A nanobody against an MPN domain-containing protein

The starting design is a 114-residue nanobody set against a helix and a nearby loop of an MPN domain-containing protein from an unclassified Candidatus Omnitrophota bacterium. All structures and outcomes here come from prediction rather than measurement, and real binding may differ.

Target sequence: MITQIIIPNEIQEKIIAHCLKNYPKEACGILAGKGGQAEIIYPLINISENPELCYLIDAKEQLKVFKEIRAKSLEITAIYHSHTHTEAYPSAKDLELAFYPDSFYVIVTLADKNKPKIRAFKIIEGKIKELNIKEKETNG

Starting nanobody: QVQLVETGGGLVQPGGSLRLSCTASGFTSSSKLLTWYRQAPGKQRELVAVILRLIPFTNYTDSVRGRFTISRDNTKNMVYLQMNSLKPEDTAVYYCNVSYSDSWGQGTQVTVSS

Backbone model:
């Protein structure tokens, strides 16, 4: 049973930077890597009609990213997005849009822009399980 | 514990410049943002600038964009705020902080007055 996701500190900072650049609109993107460890971030454009309240990734852009991930012999680690006004926890809308049950989901809150907070989840059939985020595998 | 010491404030004329320094110790890997805040008399403390610790990303509140520059030296645990084209509205006590710290330093007073 998977209880953690590894997101190196540099990748966590890139997620935060993307979310801050897009505020007050929700940012979104894809993390790719191997073995539950993120190695590459793909920031994407939120094409939602209500971008301050929800996100939507363009299907053609998503396919381009999937092809690039496969070409690099990587896999999708997580799909991420930000909440600009609420806590970093899946909303009812997020549960409806969680089409990839095998993916992890990373949510960043900017409800306090001075204190961004990142949380990670697994969502299977509407059930939410929070994951521990580790910055790296421990050496030693 | 995080400890914060701000220096470099003073009295300047409008259009002048100051460079603020912050010595910050007690950093942890979970601290992602280094920040400058300011607080004018009778006002709430407001964000001025942020810089990320590991990647080259900065952001500013609109009223200082183009006039202030935040920078850092991670090897010395220093954060800086270069303030140019100062206006009377910039008068405040300036504080640095790291993300998620509840501790504050004494701050450094900046006064812009003719």
């Amino acid at each position: 049973m998977i209880t953690q996701i590894i997101i190196p500190n540099e990748i966590q900072e890139k997620i935060i930077a993307h979310c801050l650049k897009n505020y007050p609109k929700e940012a979104c993107g894809i993390l790719a890597g191997k073995g539950g460890q993120a190695e590459i971030i793909y920031p994407l454009i939120n094409i939602s009609e209500n971008p301050e309240l929800c996100y939507l990734i363009d299907a053609k852009e998503q396919l381009k990213v999937f092809k690039e991930i496969r070409a690099k012999s990587l896999e999708i680690t997580a799909i991420y997005h930000s909440h600009t006004h609420t806590e970093a926890y899946p909303s009812a809308k997020d549960l409806e849009l969680a089409f990839y049950p095998d993916s992890f989901y990373v949510i960043v809150t900017l409800a306090d822009k001075n204190k961004p907070k990142i949380r990670a989840f697994k969502i299977i059939e509407g059930k939410i399980k929070e994951l521990n985020i580790k910055e790296k595998e421990t050496n030693g | 514990q995080v400890q914060l010491v701000e220096t470099g404030g003073g009295l300047v004329q409008p259009g002048g410049s100051l460079r603020l320094s912050c010595t910050a110790s007690g950093f942890t890997s979970s601290s992602k943002l280094l920040t400058w805040y300011r607080q004018a008399p009778g006002k709430q403390r407001e964000l001025v600038a942020v810089i990320l610790r590991l990647i080259p990303f900065t952001n500013y509140t609109d009223s200082v964009r183009g006039r202030f520059t935040i920078s850092r030296d991670n090897t010395k645990n220093m954060v800086y705020l270069q303030m140019n084209s100062l206006k009377p509205e910039d008068t405040a006590v300036y504080y640095c902080n790291v993300s998620y710290s509840d501790s504050w330093g004494q701050g450094t007073q900046v006064t812009v007055s003719s």

Numbering is sequential along each chain. The nanobody's CDR2 lies along the target helix, where the backbones of Arg53, Leu54 and Ile55 hydrogen-bond to target Glu13, and Lys32 of CDR1 reaches the same helix. Binder Leu33, Tyr37, Leu47 and Tyr100 meet the target loop from Asn114 to Pro116.

The first step is p.Lys32Gln/p.Arg53Tyr/p.Ile55Ala. Lys32 hydrogen-bonds to target Asn9, Arg53 and Ile55 bond to Glu13, and Ile55 also rests against Glu10 and Lys14. Bearing these substitutions, the binder is predicted to bind far less strongly. It has no reliable placement, so the loss cannot be traced to one residue, and the starting design is kept.

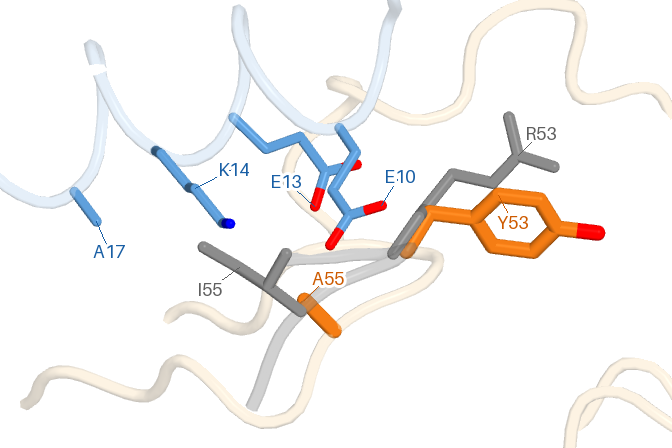
Substitutions p.Ile55Ala and p.Arg53Tyr are overlaid on the earlier pose near target Glu10, Glu13 and Lys14, with old side chains gray, new ones orange and target residues blue. Throughout, dashed lines are the polar contacts of just the one model drawn; the text counts only contacts that most of the models share.

The next step is p.Lys32Tyr/p.Ile55Val/p.Tyr100His. Besides its bond to Asn9, Lys32 touches target Gln12, Glu13 and Ile16. Ile55 lies on the helix, and Tyr100, in CDR3, sits against target Lys115 and Pro116, bonding to the latter's backbone. Where these changes are made, predicted affinity climbs sharply, and all three are carried forward. Tyr32 hydrogen-bonds to Gln12 and lies against Ile16 and Ile118, a nonpolar patch that plausibly suits a ring. Val55 leaves Glu10, while His100 bonds to the backbones of both Lys115 and Pro116. This step alone cannot divide the credit.

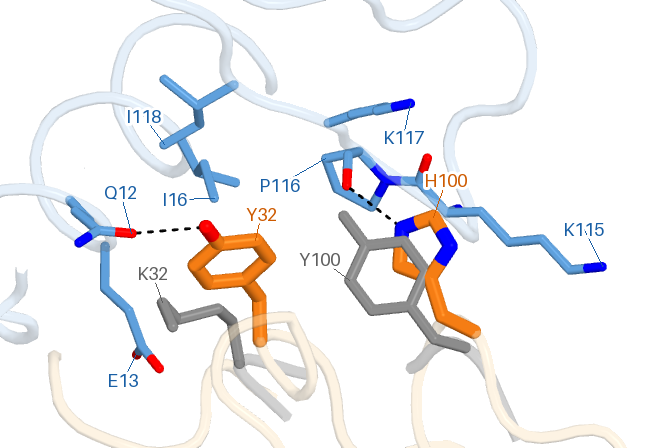
Substitutions p.Lys32Tyr and p.Tyr100His appear with target Gln12, Ile16, Ile118, Lys115 and Pro116.

The substitution p.Val50Ala shortens a CDR2 residue that only grazes target Asn114. The variant's predicted affinity rises far above that of the best design so far, and Ala50 is retained. It makes no lasting target contact, so contacts do not explain the gain. Perhaps the smaller side chain lets its neighbors settle around the target loop.

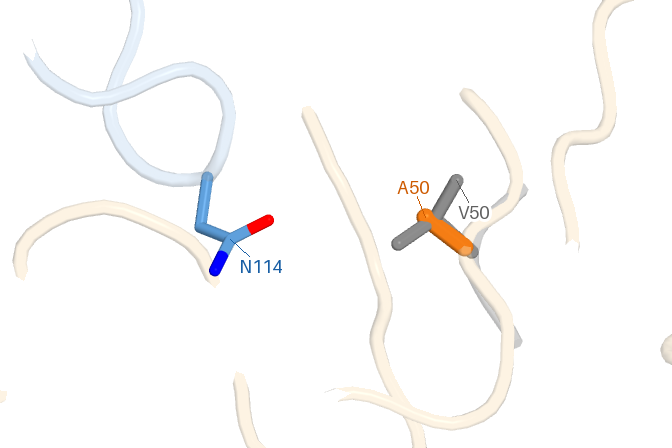
Substitution p.Val50Ala is shown beside target Asn114.

In p.Phe57Tyr/p.Ser101Asn, the outgoing Phe57 rests on target Ala17, Leu20 and Lys21, while Ser101 has no regular partner. Owing to this pair, the modelled complex strengthens, and both substitutions are kept. Tyr57 holds Leu20 and Lys21 but leaves Ala17, and Asn101 stays clear of the target. A hydroxyl may suit the polar surroundings of Lys21, though neither substitution is tested alone.

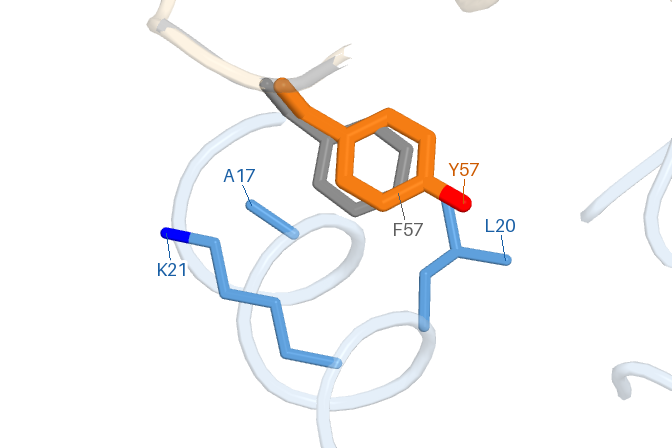
Substitution p.Phe57Tyr is shown with target Ala17, Leu20 and Lys21.

The step p.Val55Ile restores the original residue where valine touches target Glu13 and Lys14. Bearing this substitution, the binder is expected to bind less strongly, so valine stays. Ile55 regains Glu10, and binder Tyr57 reaches Ala17, yet the added contact brings no benefit. The extra carbon may fit poorly against this charged stretch of helix.

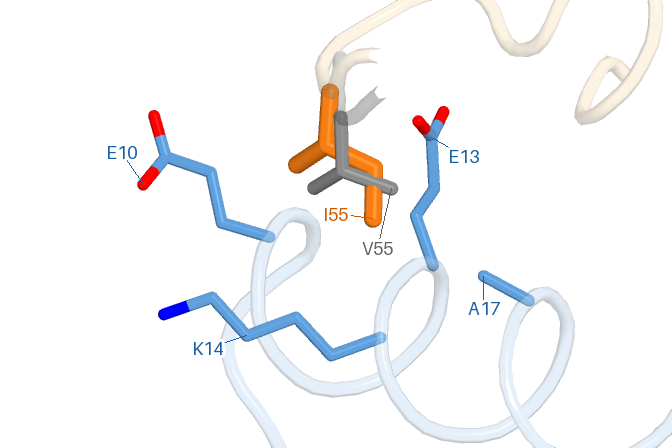
Substitution p.Val55Ile appears against target Glu10, Glu13 and Lys14.

Next, p.Val55Ile/p.His100Tyr repeats that change and also replaces the histidine bonded to the backbones of target Lys115 and Pro116. Where both are made, computed affinity falls steeply, and the pair is dropped. Ile55 behaves as before, while Tyr100 bonds to Lys115 but not Pro116. Since the loss exceeds that from isoleucine alone, histidine seems the better fit, perhaps because its compact ring offers two nitrogens to the loop backbone.

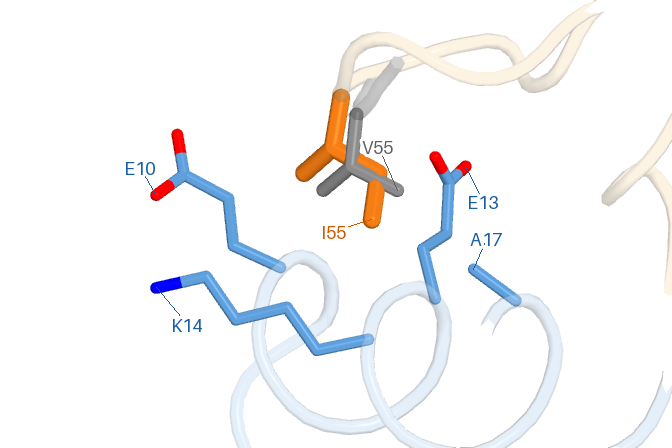
Substitution p.Val55Ile is drawn with target Glu10, Glu13, Lys14 and Ala17.

The step p.Arg53Lys/p.Tyr57Asn alters the residue whose backbone bonds to target Glu13 and the ring covering Leu20 and Lys21. The variant's predicted affinity sinks far below that of the best design so far, and it is set aside. No dependable binding arrangement emerges. Asparagine would cover leucine poorly, but Lys53 may share the blame.

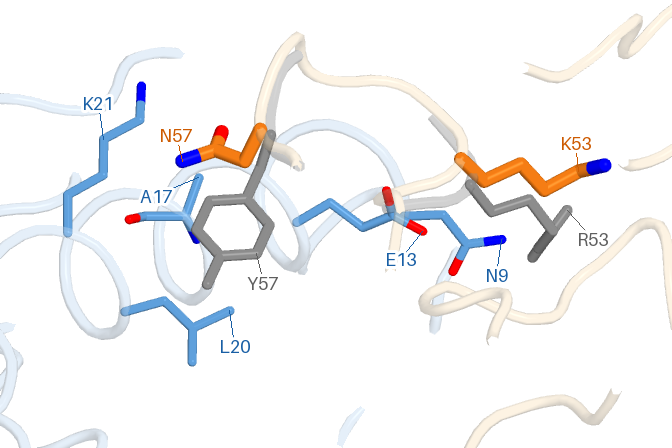
Substitutions p.Tyr57Asn and p.Arg53Lys are overlaid on the earlier pose near target Glu13, Leu20 and Lys21.

In p.Ser29Phe/p.Ser31Ala/p.Ser99Gly, three serines are replaced. Ser29 brushes target Gln12 and Glu135, Ser31 brushes Glu13, and Ser99 hydrogen-bonds to the backbone of Asn114. Owing to these changes, the modelled complex weakens greatly, and none is kept. Phe29 meets Asn9, Ala31 has no lasting contact, and Gly99 only skims the loop, while binder His100 no longer rests against Lys115. Losing the Ser99 bond is one plausible cause.

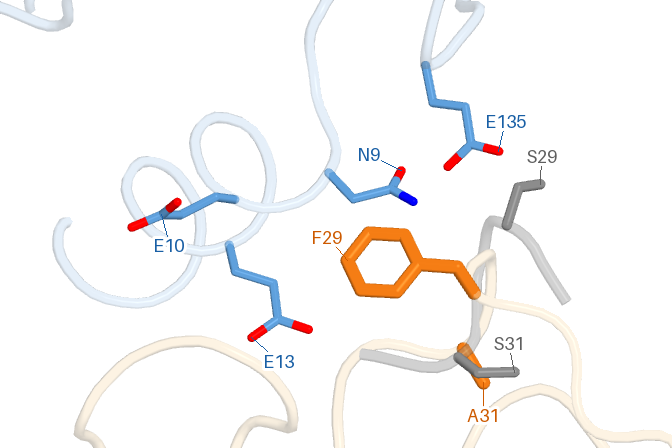
Substitutions p.Ser29Phe and p.Ser31Ala appear with target Asn9, Glu13 and Glu135.

The step p.Ser99Gln changes only the serine bonded to target Asn114. Bearing it, the binder is predicted to bind less strongly, so serine remains. Gln99 lies against Lys115 and bonds to the Pro116 backbone, and binder His100 loses those very interactions. The longer side chain appears to displace its neighbor while abandoning Asn114.

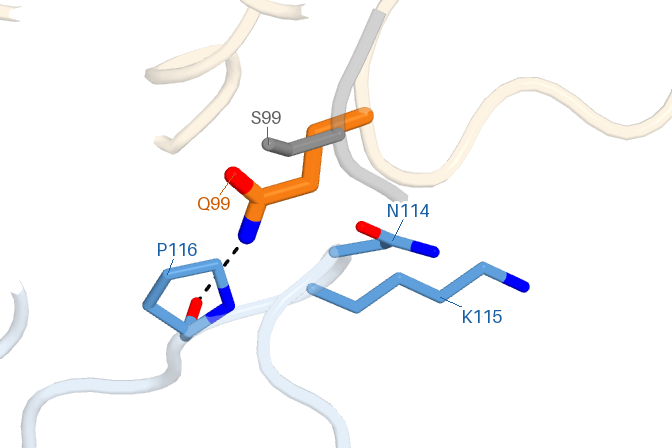
Substitution p.Ser99Gln is shown with target Asn114, Lys115 and Pro116.

The step p.Arg53Pro again concerns the backbone link to target Glu13. Where it is made, expected affinity drops sharply, and arginine is retained. Pro53 touches Glu13 without hydrogen-bonding, and binder His100 shifts from resting on Lys115 to Lys117. Proline has no backbone NH and restricts loop shape, either of which could explain the lost bond.

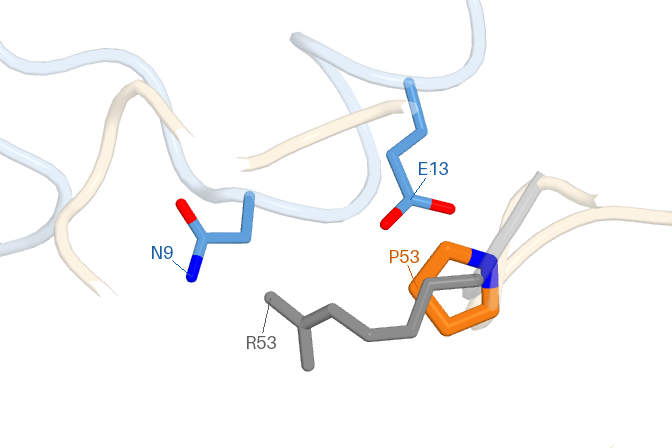
Substitution p.Arg53Pro is drawn near target Asn9 and Glu13.

In p.Arg53Lys/p.His100Glu, the outgoing residues bond to target Glu13 and to the Lys115 and Pro116 backbones, respectively. The variant's computed affinity lies far below that of the best design so far, and it is discarded. Lys53 preserves its backbone bond, but Glu100 merely touches Lys117, and binder Val55 loses Lys14. An opposite charge near the target's lysines seems no replacement for histidine's bonds, although Lys53 may also contribute.

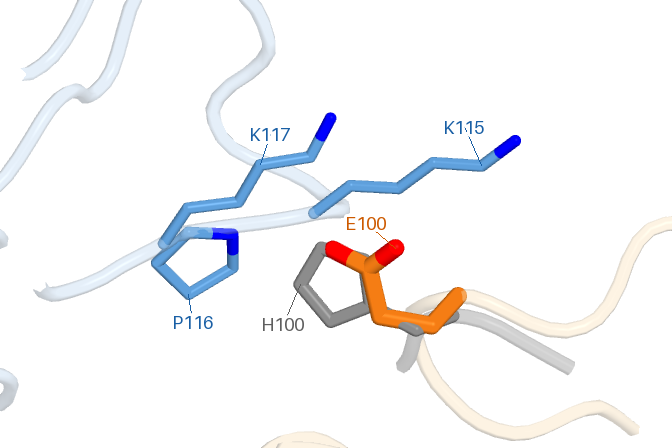
Substitution p.His100Glu appears with target Lys115, Pro116 and Lys117.

The step p.Tyr32Gln/p.Ser99Glu replaces the ring against target Gln12, Ile16 and Ile118, and the serine bonded to Asn114. Owing to this pair, the predicted complex weakens greatly, and neither is adopted. The binder's position becomes uncertain. Disturbing the helix and loop contacts together may be too much, but their shares cannot be separated.

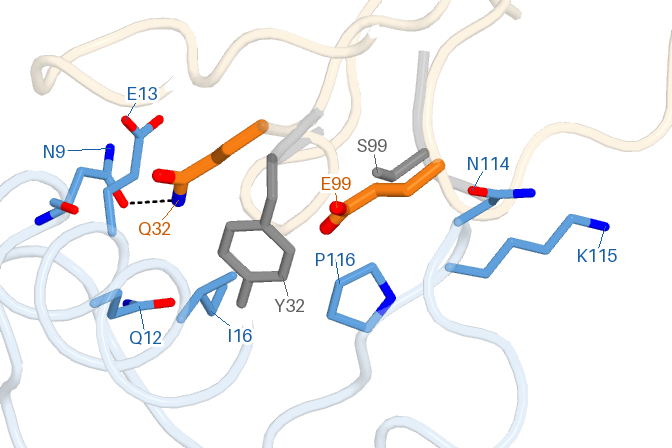
Substitutions p.Tyr32Gln and p.Ser99Glu are overlaid on the earlier pose near target Gln12, Ile16 and Asn114.

Next comes p.Ser29Asn/p.Leu33Val/p.His100Leu. Ser29 lies at the interface edge, Leu33 spans target Leu20, Asn114 and Pro116, and His100 bonds to the loop backbone. Bearing these substitutions, the binder is expected to bind far less strongly, and they are dropped. Asn29 meets Glu135, Val33 reaches only Pro116, and Leu100 touches Lys115 and Lys117 without hydrogen bonds. Both the shorter reach at 33 and the loss of polarity at 100 may matter.

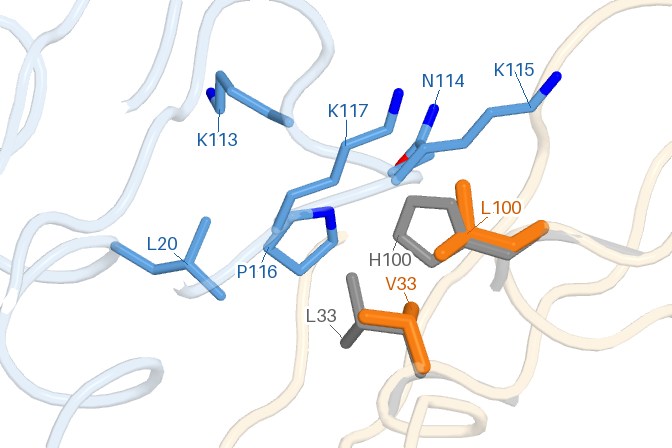
Substitutions p.His100Leu and p.Leu33Val are shown with target Leu20, Asn114, Lys115, Pro116 and Lys117.

The step p.Tyr32Lys/p.His100Tyr restores two starting residues, replacing the tyrosine against target Gln12, Ile16 and Ile118 and the histidine at Lys115 and Pro116. Where these changes are made, predicted affinity slips, so neither is kept. Lys32 bonds to Gln12 but misses Ile118, and Tyr100 again lacks the Pro116 bond. Either loss could account for the decline.

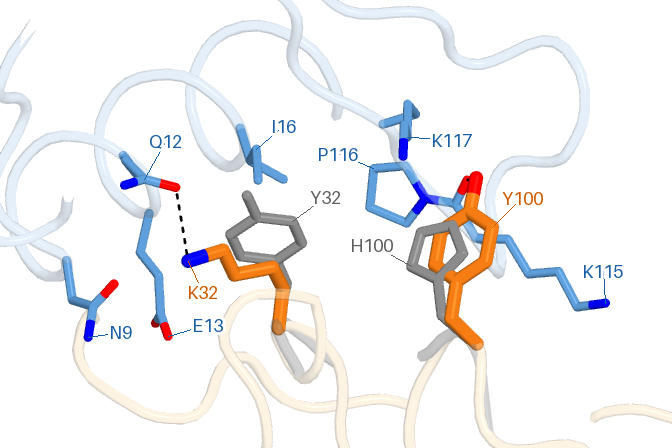
Substitutions p.Tyr32Lys and p.His100Tyr appear with target Gln12, Ile16, Lys115 and Pro116.

In p.Pro56Tyr/p.Tyr57Trp, the outgoing proline lightly contacts target Ala17 and Lys21, and the tyrosine covers Leu20 and Lys21. The variant's modelled affinity sinks below that of the best design so far, and it is set aside. Tyr56 finds no steady partner, Trp57 holds only Leu20, and binder Val55 loses Lys14. Added bulk or the loss of proline's rigidity may unsettle CDR2.

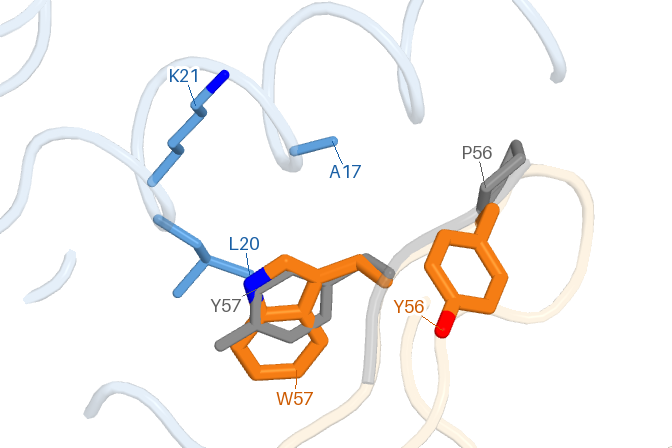
Substitutions p.Tyr57Trp and p.Pro56Tyr are drawn with target Ala17, Leu20 and Lys21.

The best design overall carries p.Lys32Tyr/p.Val50Ala/p.Ile55Val/p.Phe57Tyr/p.Tyr100His/p.Ser101Asn. It is predicted to bind far more strongly than the starting design, with a confidently modelled interface.

Final nanobody: QVQLVETGGGLVQPGGSLRLSCTASGFTSSSYLLTWYRQAPGKQRELVAAILRLVPYTNYTDSVRGRFTISRDNTKNMVYLQMNSLKPEDTAVYYCNVSHNDSWGQGTQVTVSS

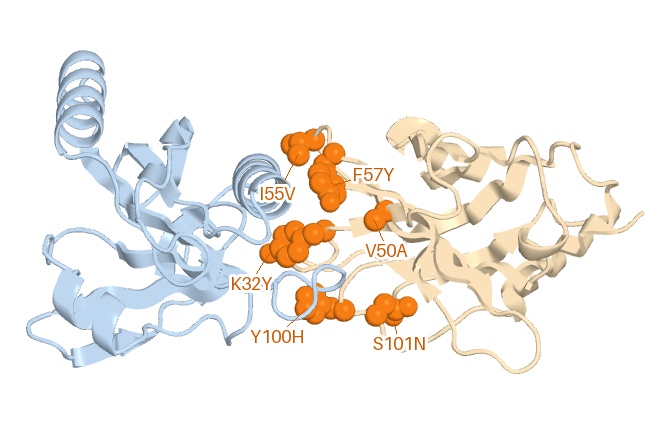
The whole final complex shows the target in pale blue and the binder in pale orange, with side chains that differ from the start as orange spheres.

For this target, the predictions favor a binder that holds the helix and the loop together. On the helix, they favor a CDR2 backbone at positions 53 to 55 bonded to target Glu13, with compact valine at 55. Tyrosines flank it in the best design, at 32 against target Gln12, Ile16 and Ile118, and at 57 against Leu20 and Lys21, while binder Leu33 bridges helix and loop. At the loop, they favor small alanine at 50 and polar side chains sized to bond with the target backbone: Ser99 for Asn114, and His100 for Lys115 and Pro116. Binder Tyr37 adds a hydrogen bond to Asn114, and Asp102 a salt bridge to Lys115.

The predictions argue most directly against proline at 53, isoleucine at 55, valine at 50 and glutamine at 99. Replacing Tyr32, Leu33, Tyr57 or His100 in the best design also looks unfavorable, though that evidence comes from combined substitutions. Added contact is not enough, particularly when it costs a hydrogen bond to the target loop.